User: The target is the bacterial Fe-S metabolism protein SufE.

Target sequence: METVNERIDQIVEEFVDLDGREKLELLLDFANRLPPLSADYLAKKENEDRRVHECQTSVFLWPEITDGSMQLVAEVAEEAPTVKGFVAILSEAVASRPQTEAQELPDDLLEKMGLADVLGMLRSRGLRAIVSRVRRELIDAE

Starting minibinder sequence: MSEKQRERLRRFVEALKYLAEQNEKYLKVYALFQKHLDKGEAPDDFHLQRAIRFIRRYKKAREKFPDLLQ

Predicted complex (target, then binder):
Amino acid sequence: METVNERIDQIVEEFVDLDGREKLELLLDFANRLPPLSADYLAKKENEDRRVHECQTSVFLWPEITDGSMQLVAEVAEEAPTVKGFVAILSEAVASRPQTEAQELPDDLLEKMGLADVLGMLRSRGLRAIVSRVRRELIDAE
Amino acid sequence: MSEKQRERLRRFVEALKYLAEQNEKYLKVYALFQKHLDKGEAPDDFHLQRAIRFIRRYKKAREKFPDLLQ
């Protein structure tokens, strides 16, 4: 089974040969796979401060460890499919991997995918903040 | 794995072989799926979704293998 870093490398491979429009279309494919919140997480959303305040886009994150394995549950505003797609990529990269692999999430994932030039400065800043938050919380989770 | 799962894996191998014939960048994923088929092992979900994305994005492949996209 591939590590987080190996998964990231393979996903980056899918992006690097695409032009800007094609990269956005691929992000939409990922976005369509992000599951909606279950009833339990809808309740948590109302009662916990899980919003990423650094983002103008409405993004809620639950980076979690269950029996030593990582999971990222998230909700992203439907009108922001590029952000939703990026969050879905993070979710797929860490899914079911050991917590010890959290440090394999790169700080420069956006740049590795060639998305910095495709997205505006504000959106890029928000996505970098999301990566940093997910990485830190998975590393620090009990 | 079940016989139905094995038949579906054979279809994935066929689709990835077709893609690899068009562009060598698909050779690695084709070889990976062929190895799983030879061993009778299901690929993990990460690789299945990656293969589906490759098939969906290449028009001729998604037309030849629509069964794999659902």

All structures and outcomes here come from computation rather than measurement. What does the first step, F46A/R56I/R57K, do to the binder?

Expert: It comes out far behind in the prediction. In the starting design, binder F46 rests against target R7, Q10 and I11, while binder R56 grazes target D29 and binder R57 lies against target L18. The variant cannot be placed reliably on the target. Losing the aromatic ring is a plausible cause, though the three substitutions are not separated. The starting sequence remains the working design.

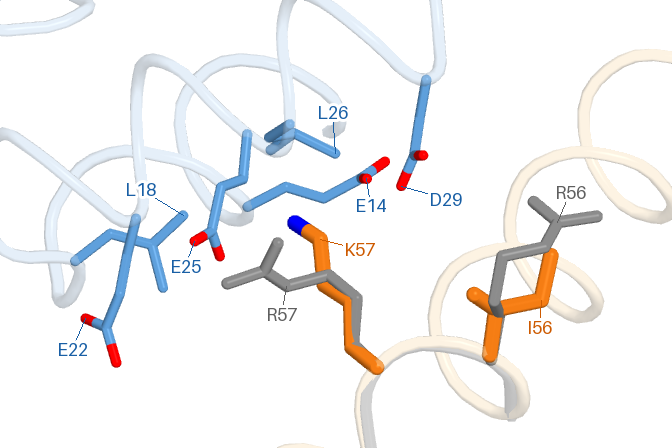
R57K and R56I, laid onto the earlier pose near target L18, E22 and D29, with old side chains gray, new ones orange and target residues blue. Here and below, any dashes link polar atoms that lie close in one sampled model; only those that persist from model to model count as bonds in the text.

User: What about F46Q/Q49E/R57H?

Expert: The calculation strongly disfavors it, so it is dropped. Besides changing binder F46 and R57 again, it replaces Q49, which hydrogen-bonds to target R33. No dependable binding mode emerges. Polar glutamine may be a poor substitute for a ring beside target I11.

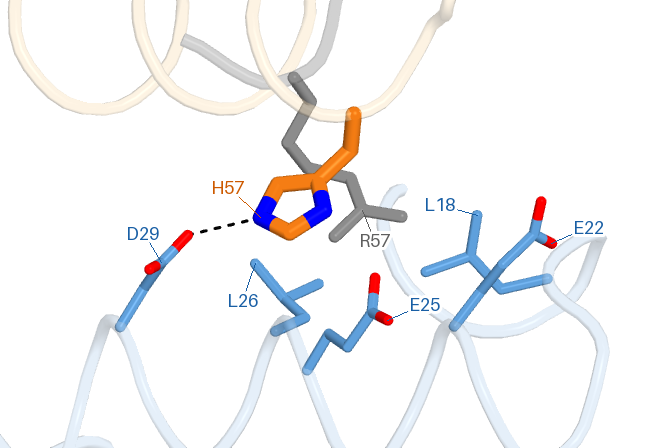
R57H near target L18, E22 and L26.

User: How does D44S/R50H fare?

Expert: It is predicted to boost binding greatly and becomes the working design. Binder D44, in a loop, puts a negative charge near target E2, whereas neutral S44 hydrogen-bonds to that glutamate. In helix 3, binder R50 forms salt bridges with target E13 and E14. H50 gives these up, but stays against target Q10 and E14 and hydrogen-bonds to E14.

Nearby, binder F46 gains contact with target E2 as binder H47 loses its hydrogen bond there, and binder R53 settles against target E14 while losing its salt bridge to target E92. Relief of charge repulsion and a more compact fit may both contribute.

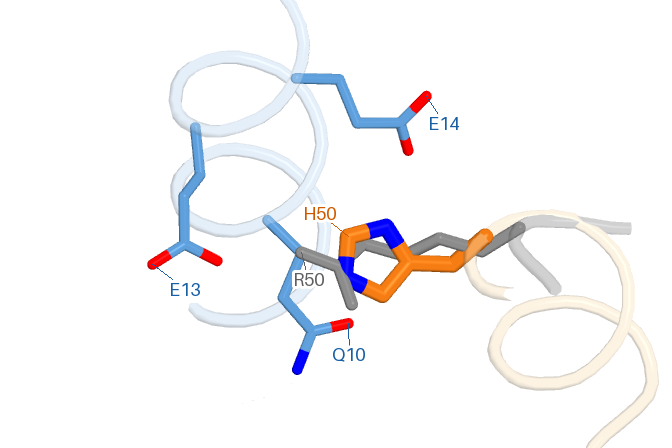
R50H beside target Q10, E13 and E14.

User: What happens with H50K/R57M/Y58N?

Expert: This falls far behind the working design in the prediction and is discarded. Binder K50 hydrogen-bonds to target Q10 but lacks the histidine's hold on target E14, and binder R53 also lies less closely against E14. Binder R57, which in the working design meets target L18 and forms a salt bridge with E22, becomes a methionine touching target E25. Binder position 58 makes no lasting contact either way. Restored bonds to target E2 and E92 apparently do not compensate.

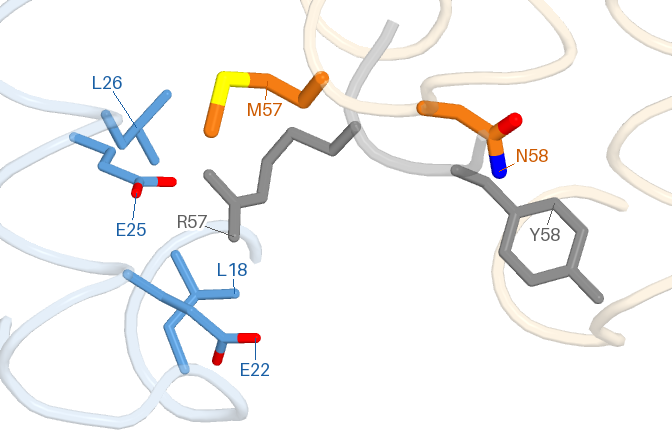
R57M and Y58N, with target L18, E22, E25 and L26.

User: And H47N/I52M/R57M?

Expert: It comes out ahead in the prediction, and all three substitutions enter the working design. Binder N47 hydrogen-bonds to both target E2 and Q10, where H47 bonds only to Q10. Binder M57 gives up the salt bridge to target E22 but lies across L18, E22 and L26, and a flexible nonpolar chain plausibly suits those leucines. Binder position 52 stays out of steady contact, and binder F46 loses its contact with target E2. Since R57M also appears in the previous step, its value may depend on its neighbors, or the gain may come from the other substitutions.

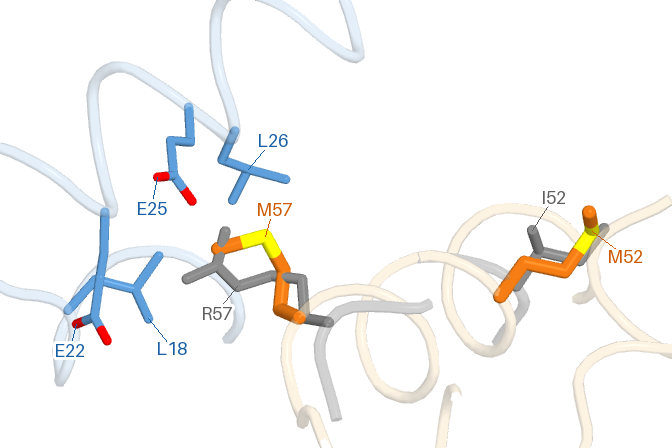
R57M and I52M, with target L18, E22, E25 and L26.

User: What does S44D/F46L do?

Expert: It is predicted to diminish binding sharply and is not kept. The binder's S44 hydrogen bond to target E2 is exchanged for a like charge, and a smaller leucine replaces the ring against target R7, Q10 and I11. The modelled complex is unreliable. The starting design docks with D44, which casts some suspicion on F46L.

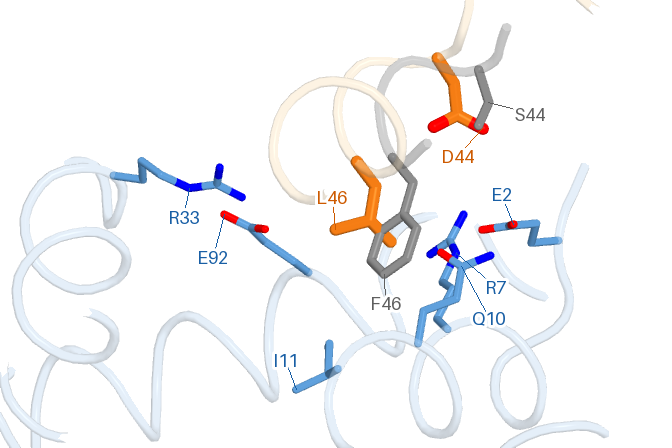
F46L and S44D near target E2, R7, Q10 and I11.

User: How about Y30A/Q49E/H50K?

Expert: The calculation disfavors it, and the working design stands. Binder E49 turns the hydrogen bond with target R33 into a salt bridge, but binder K50 again trades target E14 for a hydrogen bond to Q10. Binder position 30 has no steady contact before or after.

Elsewhere, binder K25 and K28 in helix 2 lose their salt bridges to target D17 and E13. Binder R53 regains target E92, while binder R56 approaches the like charge of target R33. The new charge pairs seem not to cover these costs.

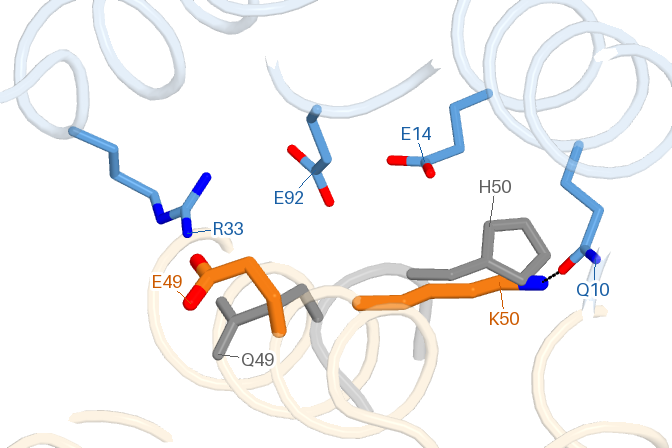
H50K and Q49E with target Q10, E14, R33 and E92.

User: What if the step is V29K/Q49E/H50K?

Expert: That lands far behind in the prediction and is set aside. The binder's hydrogen bonds from Q49 to target R33 and from H50 to target E14 have no trustworthy replacements to inspect. Because Q49E/H50K still docks alongside Y30A, V29K is a suspect. Binder V29 has no steady target contact, so a lysine there might disturb the binder's own fold.

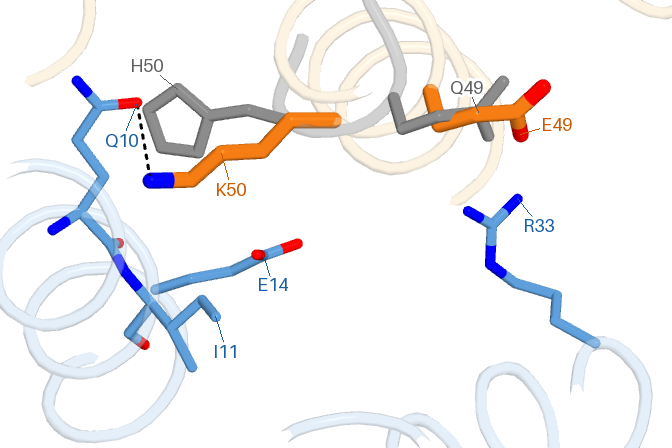
H50K and Q49E near target Q10, I11, E14 and R33.

User: And Y18F/V29K/Q49E?

Expert: It is heavily disfavored by the calculation and is not carried forward. Of these binder residues, only Q49 steadily touches the target, at R33, and the variant's placement is uncertain. The contacts explain little, though the result fits the suspicion about V29K.

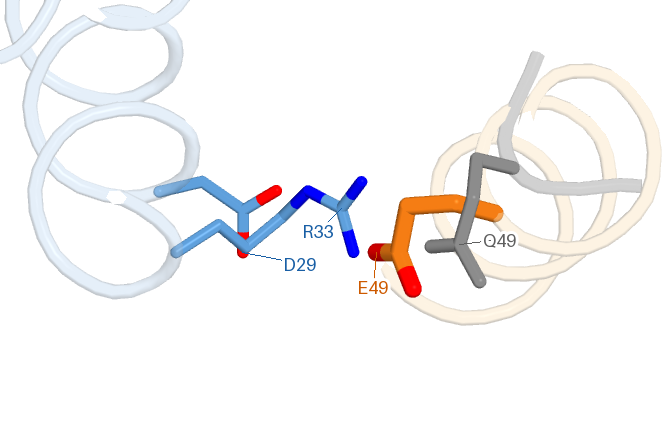
Q49E near target D29 and R33.

User: What comes of K25R/N47F/H50L?

Expert: Binding is predicted to diminish greatly, so nothing is adopted. K25R preserves the binder's positive charge beside target D17. Phenylalanine and leucine side chains, however, cannot make the hydrogen bonds that binder N47 and H50 offer target E2, Q10 and E14. No convincing complex is found, perhaps because those polar groups lose their partners.

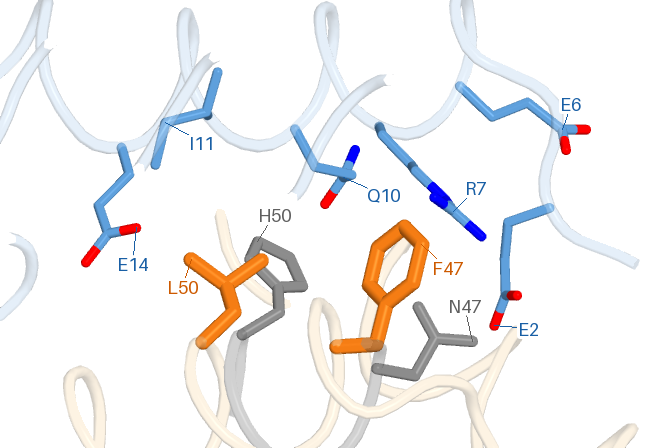
N47F and H50L near target E2, Q10 and E14.

User: How does K28H/S44A/M57P compare?

Expert: It comes out far behind in the prediction and is dropped. Histidine is mostly neutral and a weaker partner than lysine for target E13, while alanine lacks the hydroxyl that bonds to target E2. Proline may distort the end of binder helix 3, where M57 meets target L18, E22 and L26. Without a reliable structure, these remain possibilities.

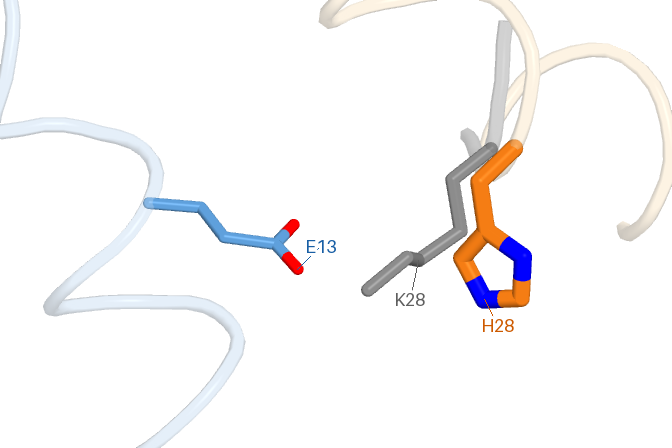
K28H, laid onto the earlier pose beside target E13.

User: What about F46I/R53Q/R56S?

Expert: The calculation disfavors it by a wide margin, leaving the working design unchanged. Binder R53 forms a salt bridge with target E14 and lies along L26 and F30, while binder R56 pairs with target D29. This step removes both charges along with the F46 ring, and any of those losses could explain why it finds no clear binding mode.

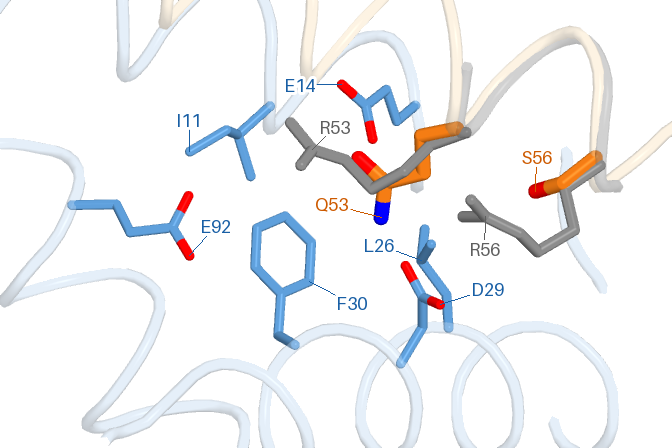
R53Q and R56S, laid onto the earlier pose near target E14, L26, D29 and F30.

User: What does K28I/L32H/F46W give?

Expert: It is predicted to diminish binding steeply and is rejected. Isoleucine cannot keep binder K28's salt bridge to target E13, and binder L32 only brushes target Q10 to begin with. Tryptophan stays aromatic but may be too bulky for the site at target R7, Q10 and I11. The docking is too uncertain to tell.

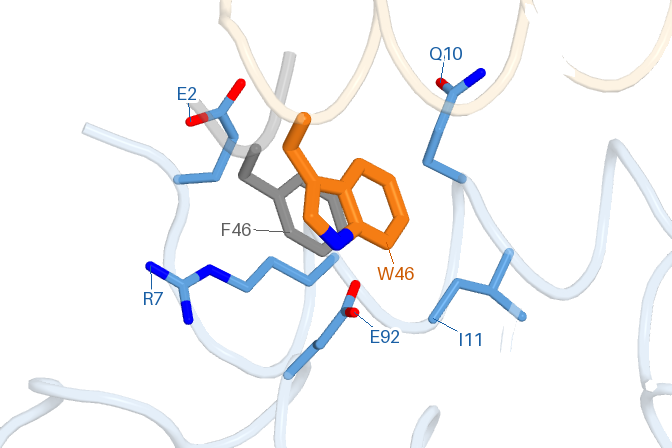
F46W near target R7, Q10 and I11.

User: And K25R/N47G/M57A?

Expert: The prediction puts it far behind, so it is not kept. Binder R25 retains the salt bridge to target D17 and adds a hydrogen bond to the backbone of target E13, and binder F46 reaches target E92. But binder G47 loses the hydrogen bonds to target E2 and Q10, and binder A57 falls short of target L18, E22 and L26. Binder R56 also loses its salt bridge to target D29. Shortening the two side chains probably outweighs the gains.

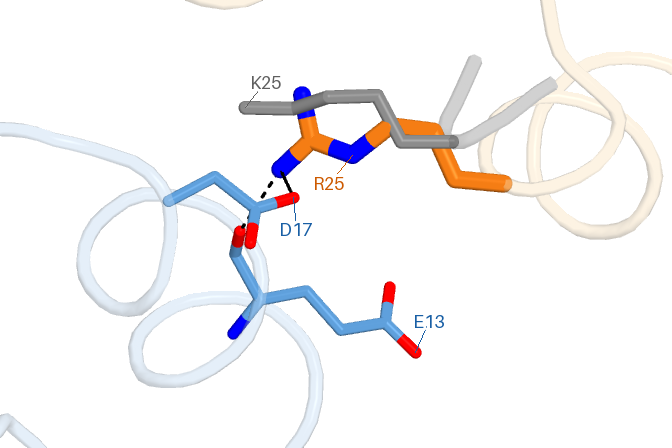
K25R beside target E13 and D17.

User: What happens with R53I/M57F?

Expert: It is strongly disfavored by the calculation and is discarded. The binder adopts a different pose: I53 meets target L24, L119 and R123, and F57 meets target G20, R21, L24 and V118. Binder R53's salt bridge to target E14 is gone. Added hydrophobic surface may draw the helix toward another patch, without improving the predicted fit.

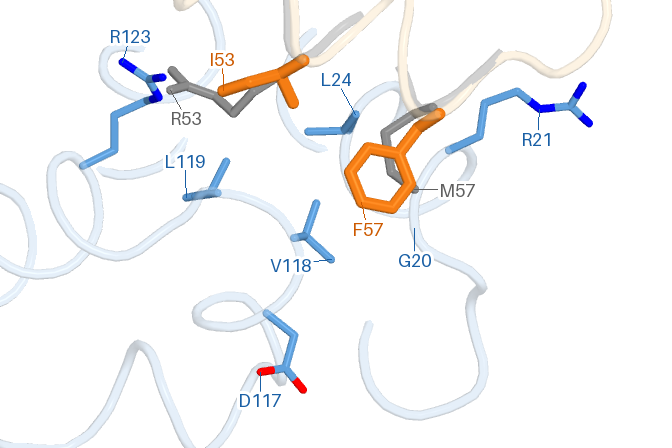
R53I and M57F, with the old binder laid onto the new pose near target R21, L24, V118, L119 and R123.

User: How does R53A/F54W do?

Expert: It ends up far behind in the prediction, and the working design holds. Alanine removes both the charge that binder R53 offers target E14 and its reach to target L26 and F30. Binder F54 sits against target E13 and E14, where tryptophan may be crowded. The variant has no well-defined placement that would distinguish these effects.

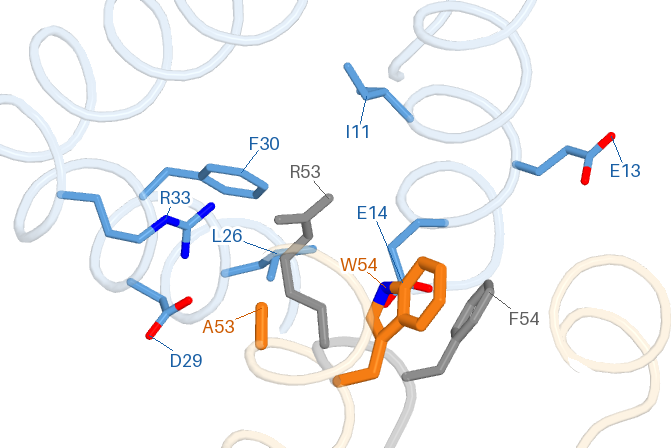
R53A and F54W near target E13, E14, L26 and F30.

User: What about K25Y/S44R/F54R?

Expert: This step is predicted to diminish binding greatly and is left out. Arginines might seem suited to target E2, E13 and E14, but they replace the binder's small hydrogen-bonding S44 and its F54 ring, while tyrosine cannot form K25's salt bridge to target D17. No credible complex results, suggesting that opposite charge alone is not enough.

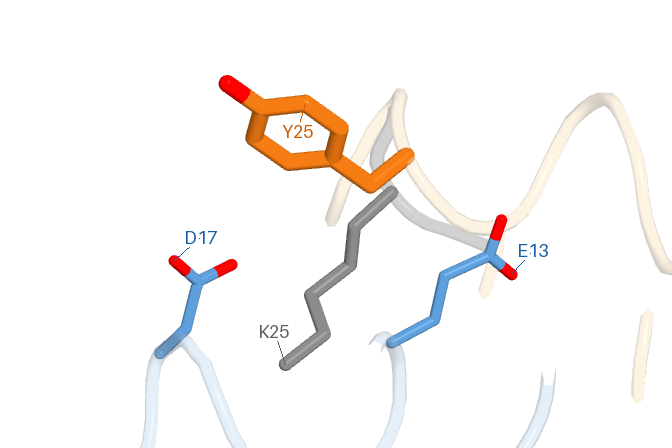
K25Y, laid onto the earlier pose near target E13 and D17.

User: And K25L/F54L?

Expert: The calculation strongly disfavors it, so neither substitution is kept. Binder L25 touches target E13 instead of pairing with D17, and binder L54 only skims target E14. The salt bridges from binder K28 and R56 to target E13 and D29 also disappear, as does binder M57's contact with target L26. Although binder F46 gains target E92, the interface appears to loosen broadly.

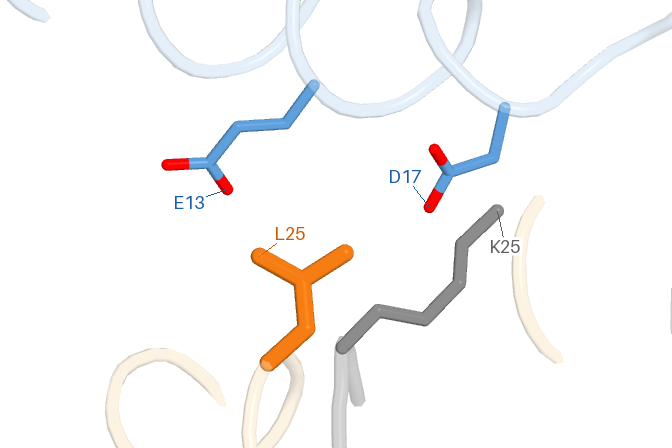
K25L beside target E13 and D17.

User: Which design is best overall, and what does this target want from a binder?

Expert: The best carries D44S/H47N/R50H/I52M/R57M and comes out far ahead of the start in the prediction, with a confidently modelled interface.

Final sequence: MSEKQRERLRRFVEALKYLAEQNEKYLKVYALFQKHLDKGEAPSDFNLQHAMRFIRMYKKAREKFPDLLQ

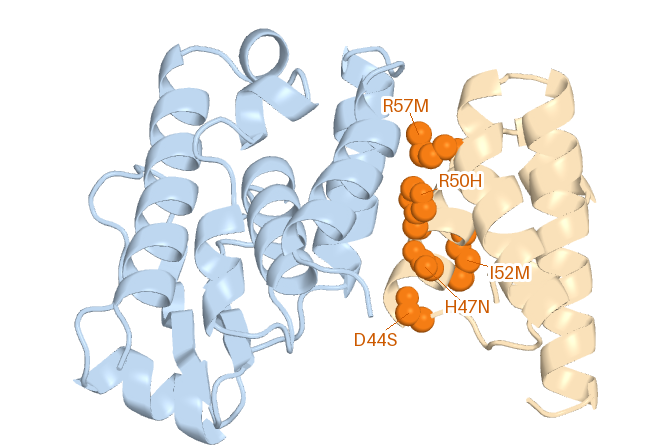
The whole final complex, with the target pale blue, the binder pale orange and side chains that differ from the start as orange spheres.

The predictions favor a binder whose helix 3 combines nonpolar contacts with well-placed polar groups on a largely acidic surface. Because substitutions come in groups, each position's preference is an inference.

For shape, they favor binder F46 against target R7, Q10 and I11, binder F54 against target E13 and E14, and a flexible nonpolar binder M57 by target L18 and L26. For hydrogen bonds, they favor compact polar residues, binder S44, N47 and H50, facing target E2, Q10 and E14. Positive binder residues K25, K28, R53 and R56 pair with target D17, E13, E14 and D29, respectively, while binder D45 and Q49 engage target R33.

The predictions argue against replacing either interface phenylalanine or R53, putting an acid at binder position 44 or 49, putting lysine at 29 or 50, or trimming 47 and 57 until they scarcely reach the target.